Side-chain replacements in a nanobody directed at a bacterial ubiquitin-like domain-containing protein

The target, from a bacterial ubiquitin-like domain-containing protein: MPEVNIIIRTADQTRKAEVALDTDNTGSDVIQASVDNWSLPTDTDYSLVNTATGKTLPPNSTLGEYGVKDGDVLEVQPVLVAG

The starting nanobody (VHH): EVQLLESGGGEVQPGGSLRLSCAASGFTVSSYHVSWYRQAPGKQREWVSTIALGIFKVYAESVKGRFTISRDNAKNTLYLQMSSLRAEDTAVYYCAKLAYPRDEYFRDENAYDYWGQGTLVTVKP

Folding the sequences together gives this model.
């Protein structure tokens, strides 16, 4: 399985890690692993954002389908709940 | 009750490939940091690679680009695909489970609570 090397970080940038991921992993897989790895609050929803483009990775799309490239910085952001 | 059983070791020529397996029981490999370590004769055990919480992969600099860590959730098994093998890769390879799900400890061998018995990889000179 092809791997992609990325930097994953929290929105406040207090947590960063350089990791390799299978391109078959989905946005939701990455979010869940980040929550678990960094013990992020579980009562909050998160999105995964490519910081270079500002685009949210869809939770059901794979990293490969989205086109994540080596060196991309992906940020786990709390989702503001609308109303 | 937790067990880790390595297999797949053997002799290989330089530049060759091997795939190591680590069959786990008593825990789910995707729920923990699980790592490969190795120990060459007369040397301290050294960290090789970790798959953190089933998806985040980290590699020692000496193996980046040559080794790939992976898992199969259905078989609850960890793998290490080794390619471009060199004489300095000769070692007993161990898999190990981190006691707590904290990524900062995965390079500290004292933070692991369960270890396999190891599988020998010999890269002929």
């Amino acid at each position: 399985m092809p791997e992609v090397n990325i930097i994953i970080r929290t929105a406040d940038q207090t947590r960063k890690a350089e990791v390799a991921l299978d391109t078959d992993n989905t946005g939701s897989d990455v979010i869940q692993a980040s929550v678990d790895n960094w013990s992020l609050p579980t009562d909050t929803d998160y999105s995964l954002v490519n910081t270079a483009t500002g685009k949210t990775l869809p939770p059901n799309s794979t990293l490969g389908e989205y086109g994540v490239k080596d060196g991309d910085v992906l940020e786990v952001q709390p989702v503001l709940v609308a109303g | 009750e937790v067990q880790l059983l390595e297999s797949g070791g053997g002799e290989v020529q330089p530049g060759g490939s091997l795939r190591l397996s680590c069959a786990a029981s008593g825990f789910t490999v995707s729920s923990y940091h699980v790592s490969w370590y190795r120990q060459a004769p007369g040397k301290q055990r050294e960290w090789v690679s970790t798959i953190a919480l089933g998806i985040f992969k980290v590699y020692a600099e000496s193996v980046k680009g040559r080794f790939t860590i992976s898992r199969d959730n259905a078989k609850n098994t960890l793998y290490l695909q080794m390619s471009s093998l060199r004489a300095e890769d000769t070692a007993v390879y161990y898999c190990a489970k981190l006691a707590y799900p904290r990524d900062e400890y995965f390079r500290d061998e004292n933070a692991y609570d369960y270890w396999g018995q190891g599988t020998l990889v010999t890269v002929k000179p």

The site included target helix residues D29, V30, A33, S34, D36 and N37, strand residues E3, I8 and E18 through D22, and loop residues N25 and S39. The starting nanobody met it mainly through CDR2, its second complementarity-determining region, using L53, I55, F56, K57 and Y59. Residues are numbered sequentially along each chain, not by an antibody scheme.

Every structure and every effect on binding described here was predicted by computation, not measured. Each candidate carried one replacement in the nanobody and was compared with the template, the best design up to that point.

The first candidate carried I55→Y. The isoleucine had rested against target L21, N25, D29, V30 and A33. Computed binding went down. Tyrosine kept only target N25 and D29, which suggested that its large ring could not settle against the nonpolar residues where strand met helix.

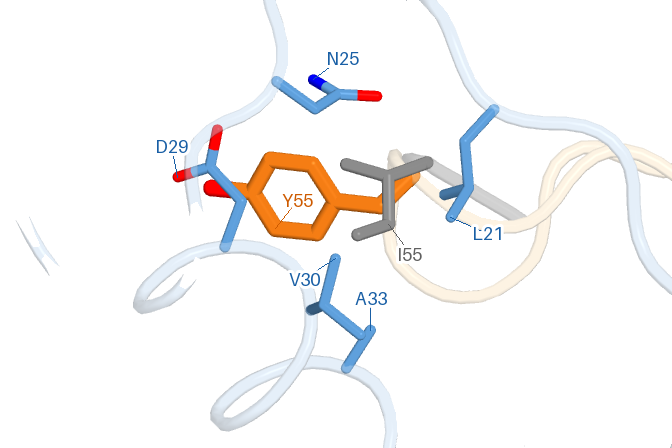
I55→Y beside target L21, N25, D29, V30 and A33, with the old side chain gray, the new one orange and target residues blue. Dashes in these pictures mark polar contacts in a single prediction; the text goes by what most predictions agree on, which may be fewer bonds.

Next came K57→I. The lysine had formed salt bridges with target E3 and D22, and lay against target A20, sharing a backbone-to-backbone hydrogen bond with it. Computed binding fell sharply, and no reliable pose emerged. Isoleucine has no charge to offer the acidic pair, a likely reason for the loss.

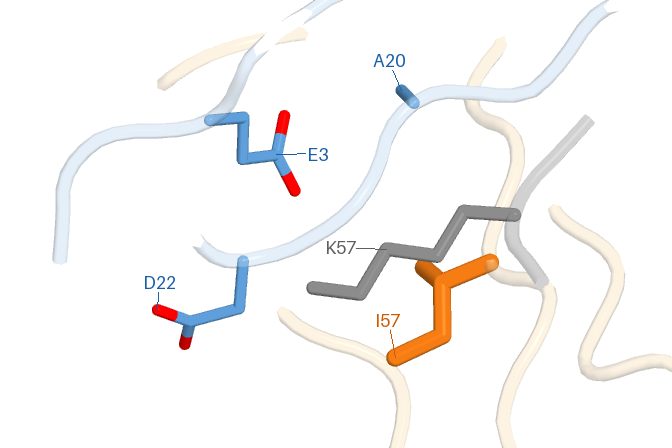
K57→I with target E3, A20 and D22.

K57→F put an aromatic ring in place of the same lysine, the partner of target E3 and D22. Computed binding went far down, and the nanobody could not be placed with confidence. A larger nonpolar surface apparently did not make up for the missing charge.

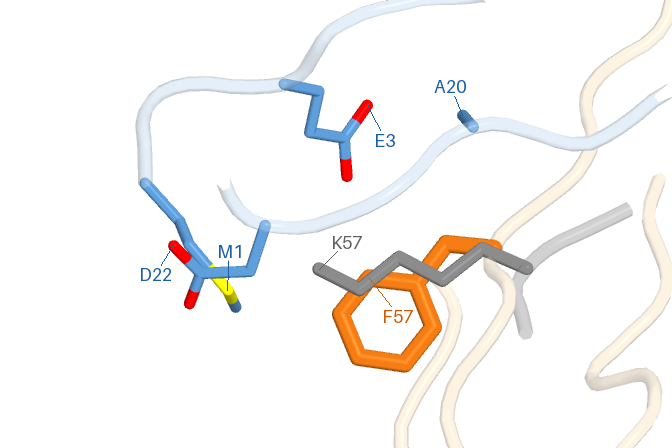
K57→F with target M1, E3, A20 and D22.

The replacement F56→S removed a ring that had lain across target V19, L21, A33 and S34. The drop in computed binding was large. No dependable pose remained, probably because small, polar serine could not cover this mostly hydrophobic patch.

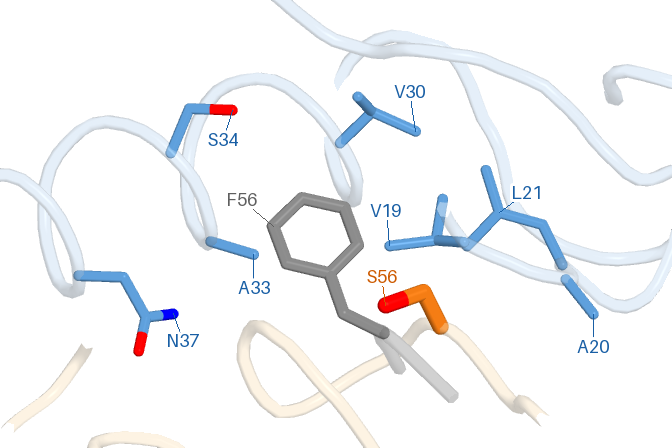
F56→S among target residues including V19, L21, A33 and S34.

F56→Y added a hydroxyl to the ring that covered target V19, L21, A33 and S34. Computed binding went down. Tyrosine retained those contacts, reached target I8 and N37, and hydrogen-bonded to both the side chain and backbone of target S34. The contacts alone did not explain the decline; taking the hydroxyl out of water may have cost more than the new bonds repaid.

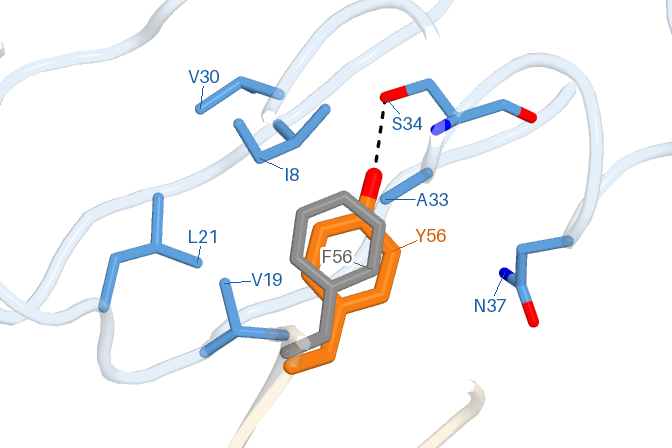
F56→Y among target residues including I8, V19, L21, S34 and N37.

In K57→Y, tyrosine replaced the lysine that bridged target E3 and D22. Computed binding dropped steeply, with no trustworthy pose. A hydroxyl can donate a hydrogen bond but is uncharged, so all three replacements here pointed to a need for the positive charge.

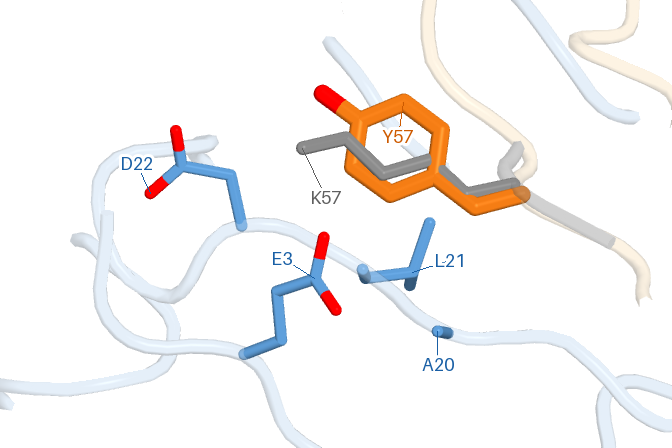
K57→Y with target E3, A20, L21 and D22.

D103→S changed a CDR3 aspartate that had no consistent contact with the target. Computed binding went up, and this candidate became the template. Serine made no consistent contact either, and nanobody I55 lost touch with target L21, D29 and V30, so the contacts did not account for the gain. Removing a negative charge may have eased repulsion from the acidic target or altered the loop's shape.

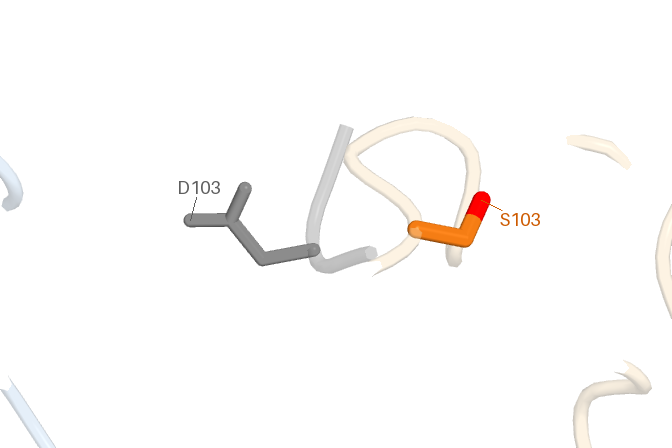
D103→S, with the old nanobody laid onto the new pose and no target residue near enough to draw.

On this template, I55→V shortened a side chain that now leaned on target A33. Computed binding stayed about level, and the replacement was not kept. Valine touched target L21, N25 and D29, and nanobody Y59 gained contact with target A20, while nanobody R102 lost a hydrogen bond to target S39. These changes may have offset one another.

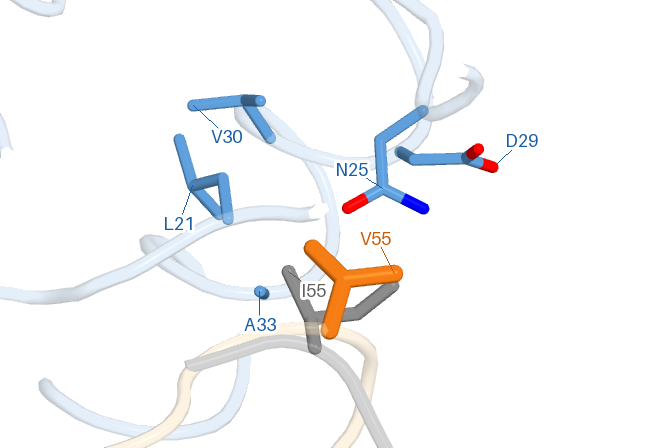
I55→V with target L21, N25, D29, V30 and A33.

In CDR1, H33→Y replaced a histidine that only grazed target N37. Computed binding rose, and Y33 joined S103 in the template. Tyrosine lay against target N37 and hydrogen-bonded to it. Nanobody L53 also gained a backbone hydrogen bond to that asparagine, and nanobody I55 regained target L21 and D29. The longer side chain probably reached the amide more readily and steadied CDR2 nearby.

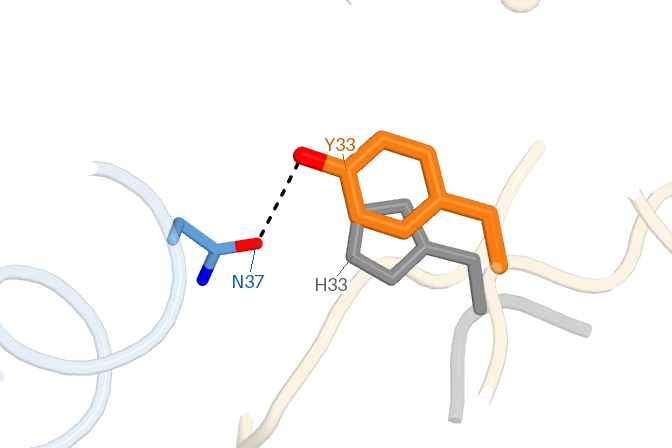
H33→Y beside target N37.

The next candidate carried F56→V, at a ring that now touched target I8, V19, L21, A33 and S34. Computed binding went down by a wide margin, leaving no credible pose. Hydrophobic character alone seemed insufficient, since valine was probably too short to span the patch.

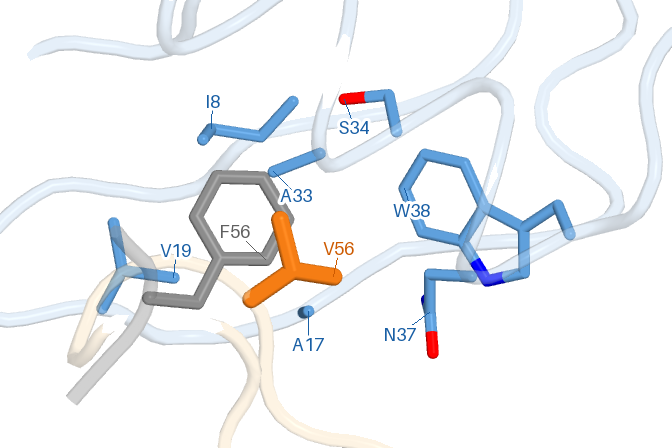
F56→V among target residues including I8, V19, A33 and S34.

A52→G removed the methyl group of a CDR2 alanine that only brushed target N37. Computed binding declined. Glycine made the same marginal contact, so the interface offered no explanation. Its greater backbone freedom may have made the loop harder to hold in shape.

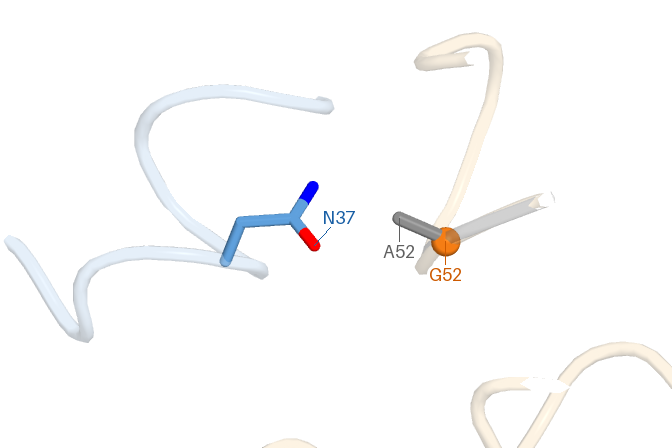
A52→G beside target N37.

With F56→L, a branched aliphatic chain replaced the ring lying on target I8, V19, L21, A33 and S34. Computed binding went down. Leucine held target V19, L21 and A33 and touched N37, but missed I8 and S34. It appeared large enough to preserve the pose, yet filled the space less well than a flat ring.

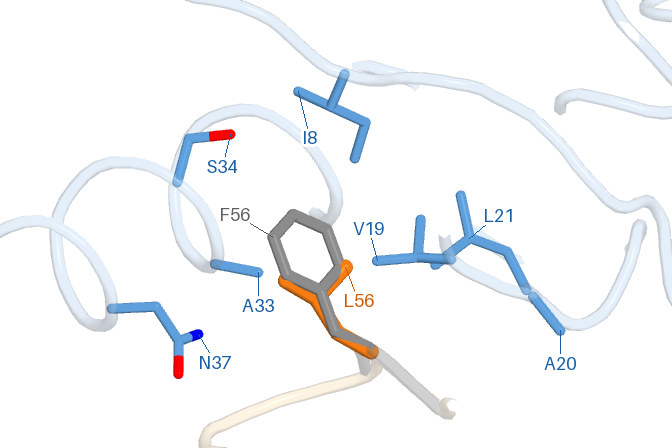
F56→L among target residues including I8, V19, L21, A33 and S34.

I55→V was then made on the template containing Y33, where the isoleucine contacted target L21, N25, D29 and V30. Computed binding went up, and V55 was carried forward. Valine touched the same residues, leaving the cause uncertain. Because this replacement had made little difference earlier, the shorter side chain may have fitted better only in the pose supported by nanobody Y33.

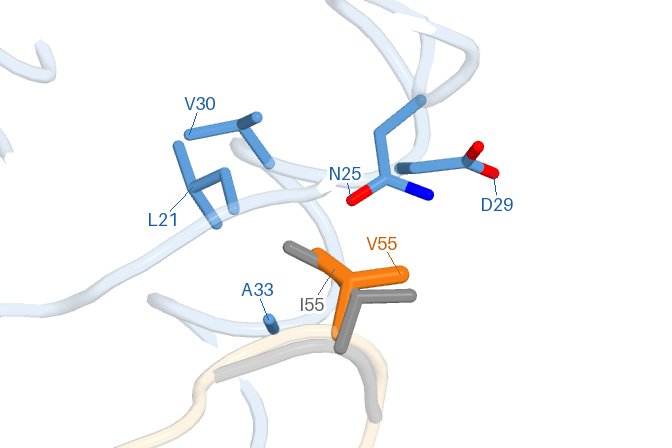
I55→V with target L21, N25, D29, V30 and A33 around it.

L53→S exchanged a leucine that rested on target D36 and N37 and made a backbone hydrogen bond to the latter. Computed binding fell. Serine kept the hydrogen bond but not the packing; nanobody V55 also lost target V30, and nanobody F56 lost target N37. Leucine's bulk probably helped seat the loop against the helix.

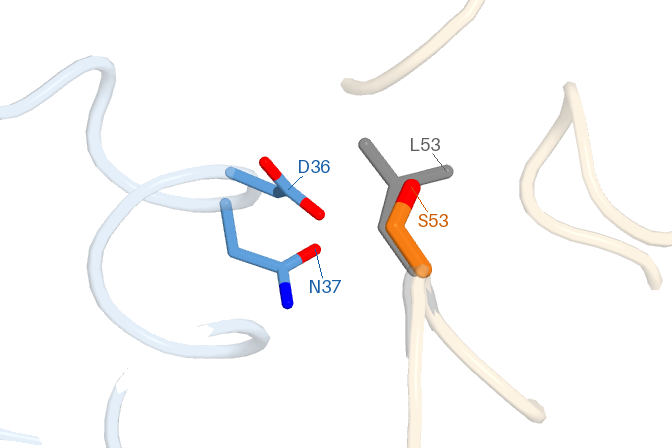
L53→S beside target D36 and N37.

G54→A added a methyl group to a CDR2 glycine that scarcely reached target A33. A large fall in computed binding followed. Alanine pressed against target A33, but nanobody Y33 no longer packed against target N37, and nanobody L53 lost both its contact with target D36 and its backbone hydrogen bond to target N37. The methyl may have wedged the loop off the helix or disfavored a turn that required glycine.

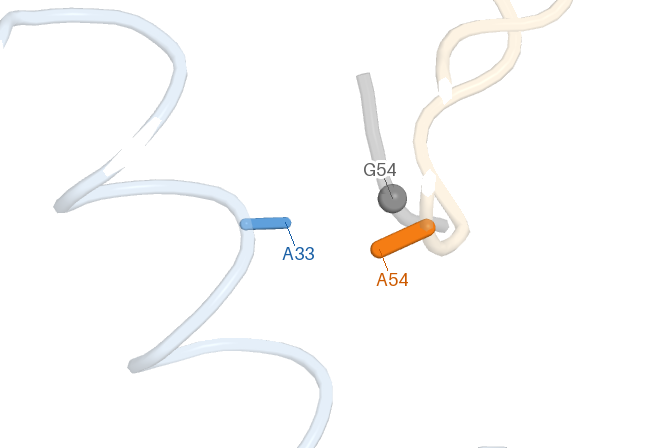
G54→A beside target A33.

V58→Y enlarged a CDR2 residue in faint contact with target E18. Computed binding was essentially unchanged, and the template kept valine. Tyrosine reached target V19, but this contact, perhaps too peripheral, brought no clear benefit.

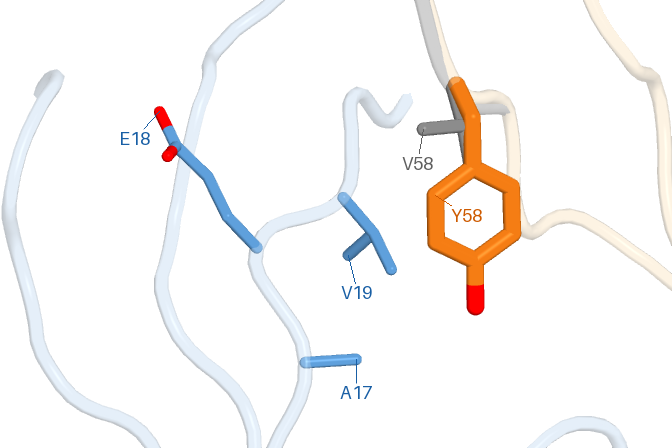
V58→Y with target A17, E18 and V19.

V55→G removed the side chain that met target L21, N25, D29 and V30. Computed binding went down steeply, and no pose could be assigned with confidence. The loss of nonpolar packing, possibly combined with a looser backbone, was the likely cause.

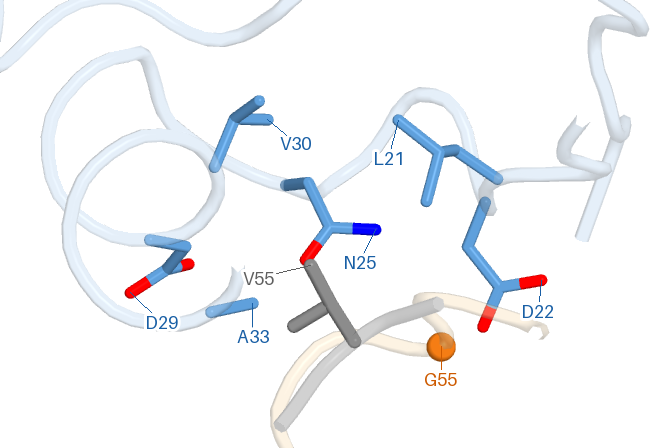
V55→G among target residues including L21, N25, D29 and V30.

L53→I substituted an isomer for the leucine lying on target D36 and N37. Computed binding decreased. Isoleucine preserved that packing and the backbone hydrogen bond, although nanobody F56 lost contact with target N37. Branching closer to the backbone may have shifted the loop.

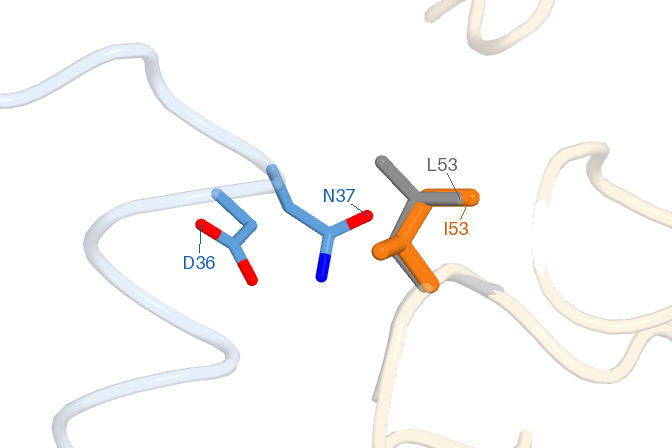
L53→I beside target D36 and N37.

The best design of the series combined H33→Y, I55→V and D103→S. Its computed binding was far above that of the starting nanobody, and its interface was predicted with confidence.

Its sequence: EVQLLESGGGEVQPGGSLRLSCAASGFTVSSYYVSWYRQAPGKQREWVSTIALGVFKVYAESVKGRFTISRDNAKNTLYLQMSSLRAEDTAVYYCAKLAYPRSEYFRDENAYDYWGQGTLVTVKP

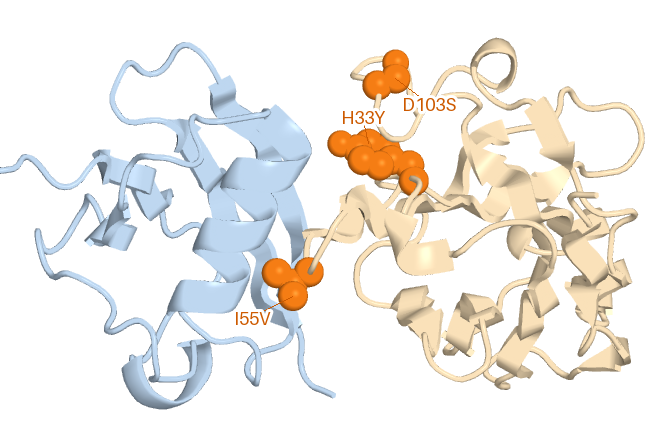
The whole final complex, with the target pale blue, the nanobody pale orange and side chains that differ from the start as orange spheres.

For this target, the predictions favored a binder whose CDR2 fitted closely between strand and helix. Phenylalanine at nanobody position 56 covered target I8, V19, L21, A33, S34 and N37, while a compact nonpolar residue at 55, valine once Y33 was present, met target L21, N25, D29 and V30. Along the helix, the preferred nanobody residues were leucine at 53 and tyrosine at 33, both engaging target N37, with alanine at 52 and glycine at 54 probably maintaining the loop's shape.

Around that center, the predictions favored positive and polar partners for an acidic surface. Nanobody K57 paired with target E3 and D22 and bonded to the backbone of target A20. In the final model, nanobody Y59 hydrogen-bonded to target E3, framework K64 formed a salt bridge with target E18, and nanobody R102 hydrogen-bonded to target S39, though none of these was varied. Serine was preferred to aspartate at nanobody position 103.

The nanobody changes most strongly disfavored in the predictions were loss of the lysine at 57, a small residue at 56, glycine at 55 and alanine at 54. Tyrosine at 55 or 56, leucine at 56, serine or isoleucine at 53 and glycine at 52 also lowered computed binding, though less severely.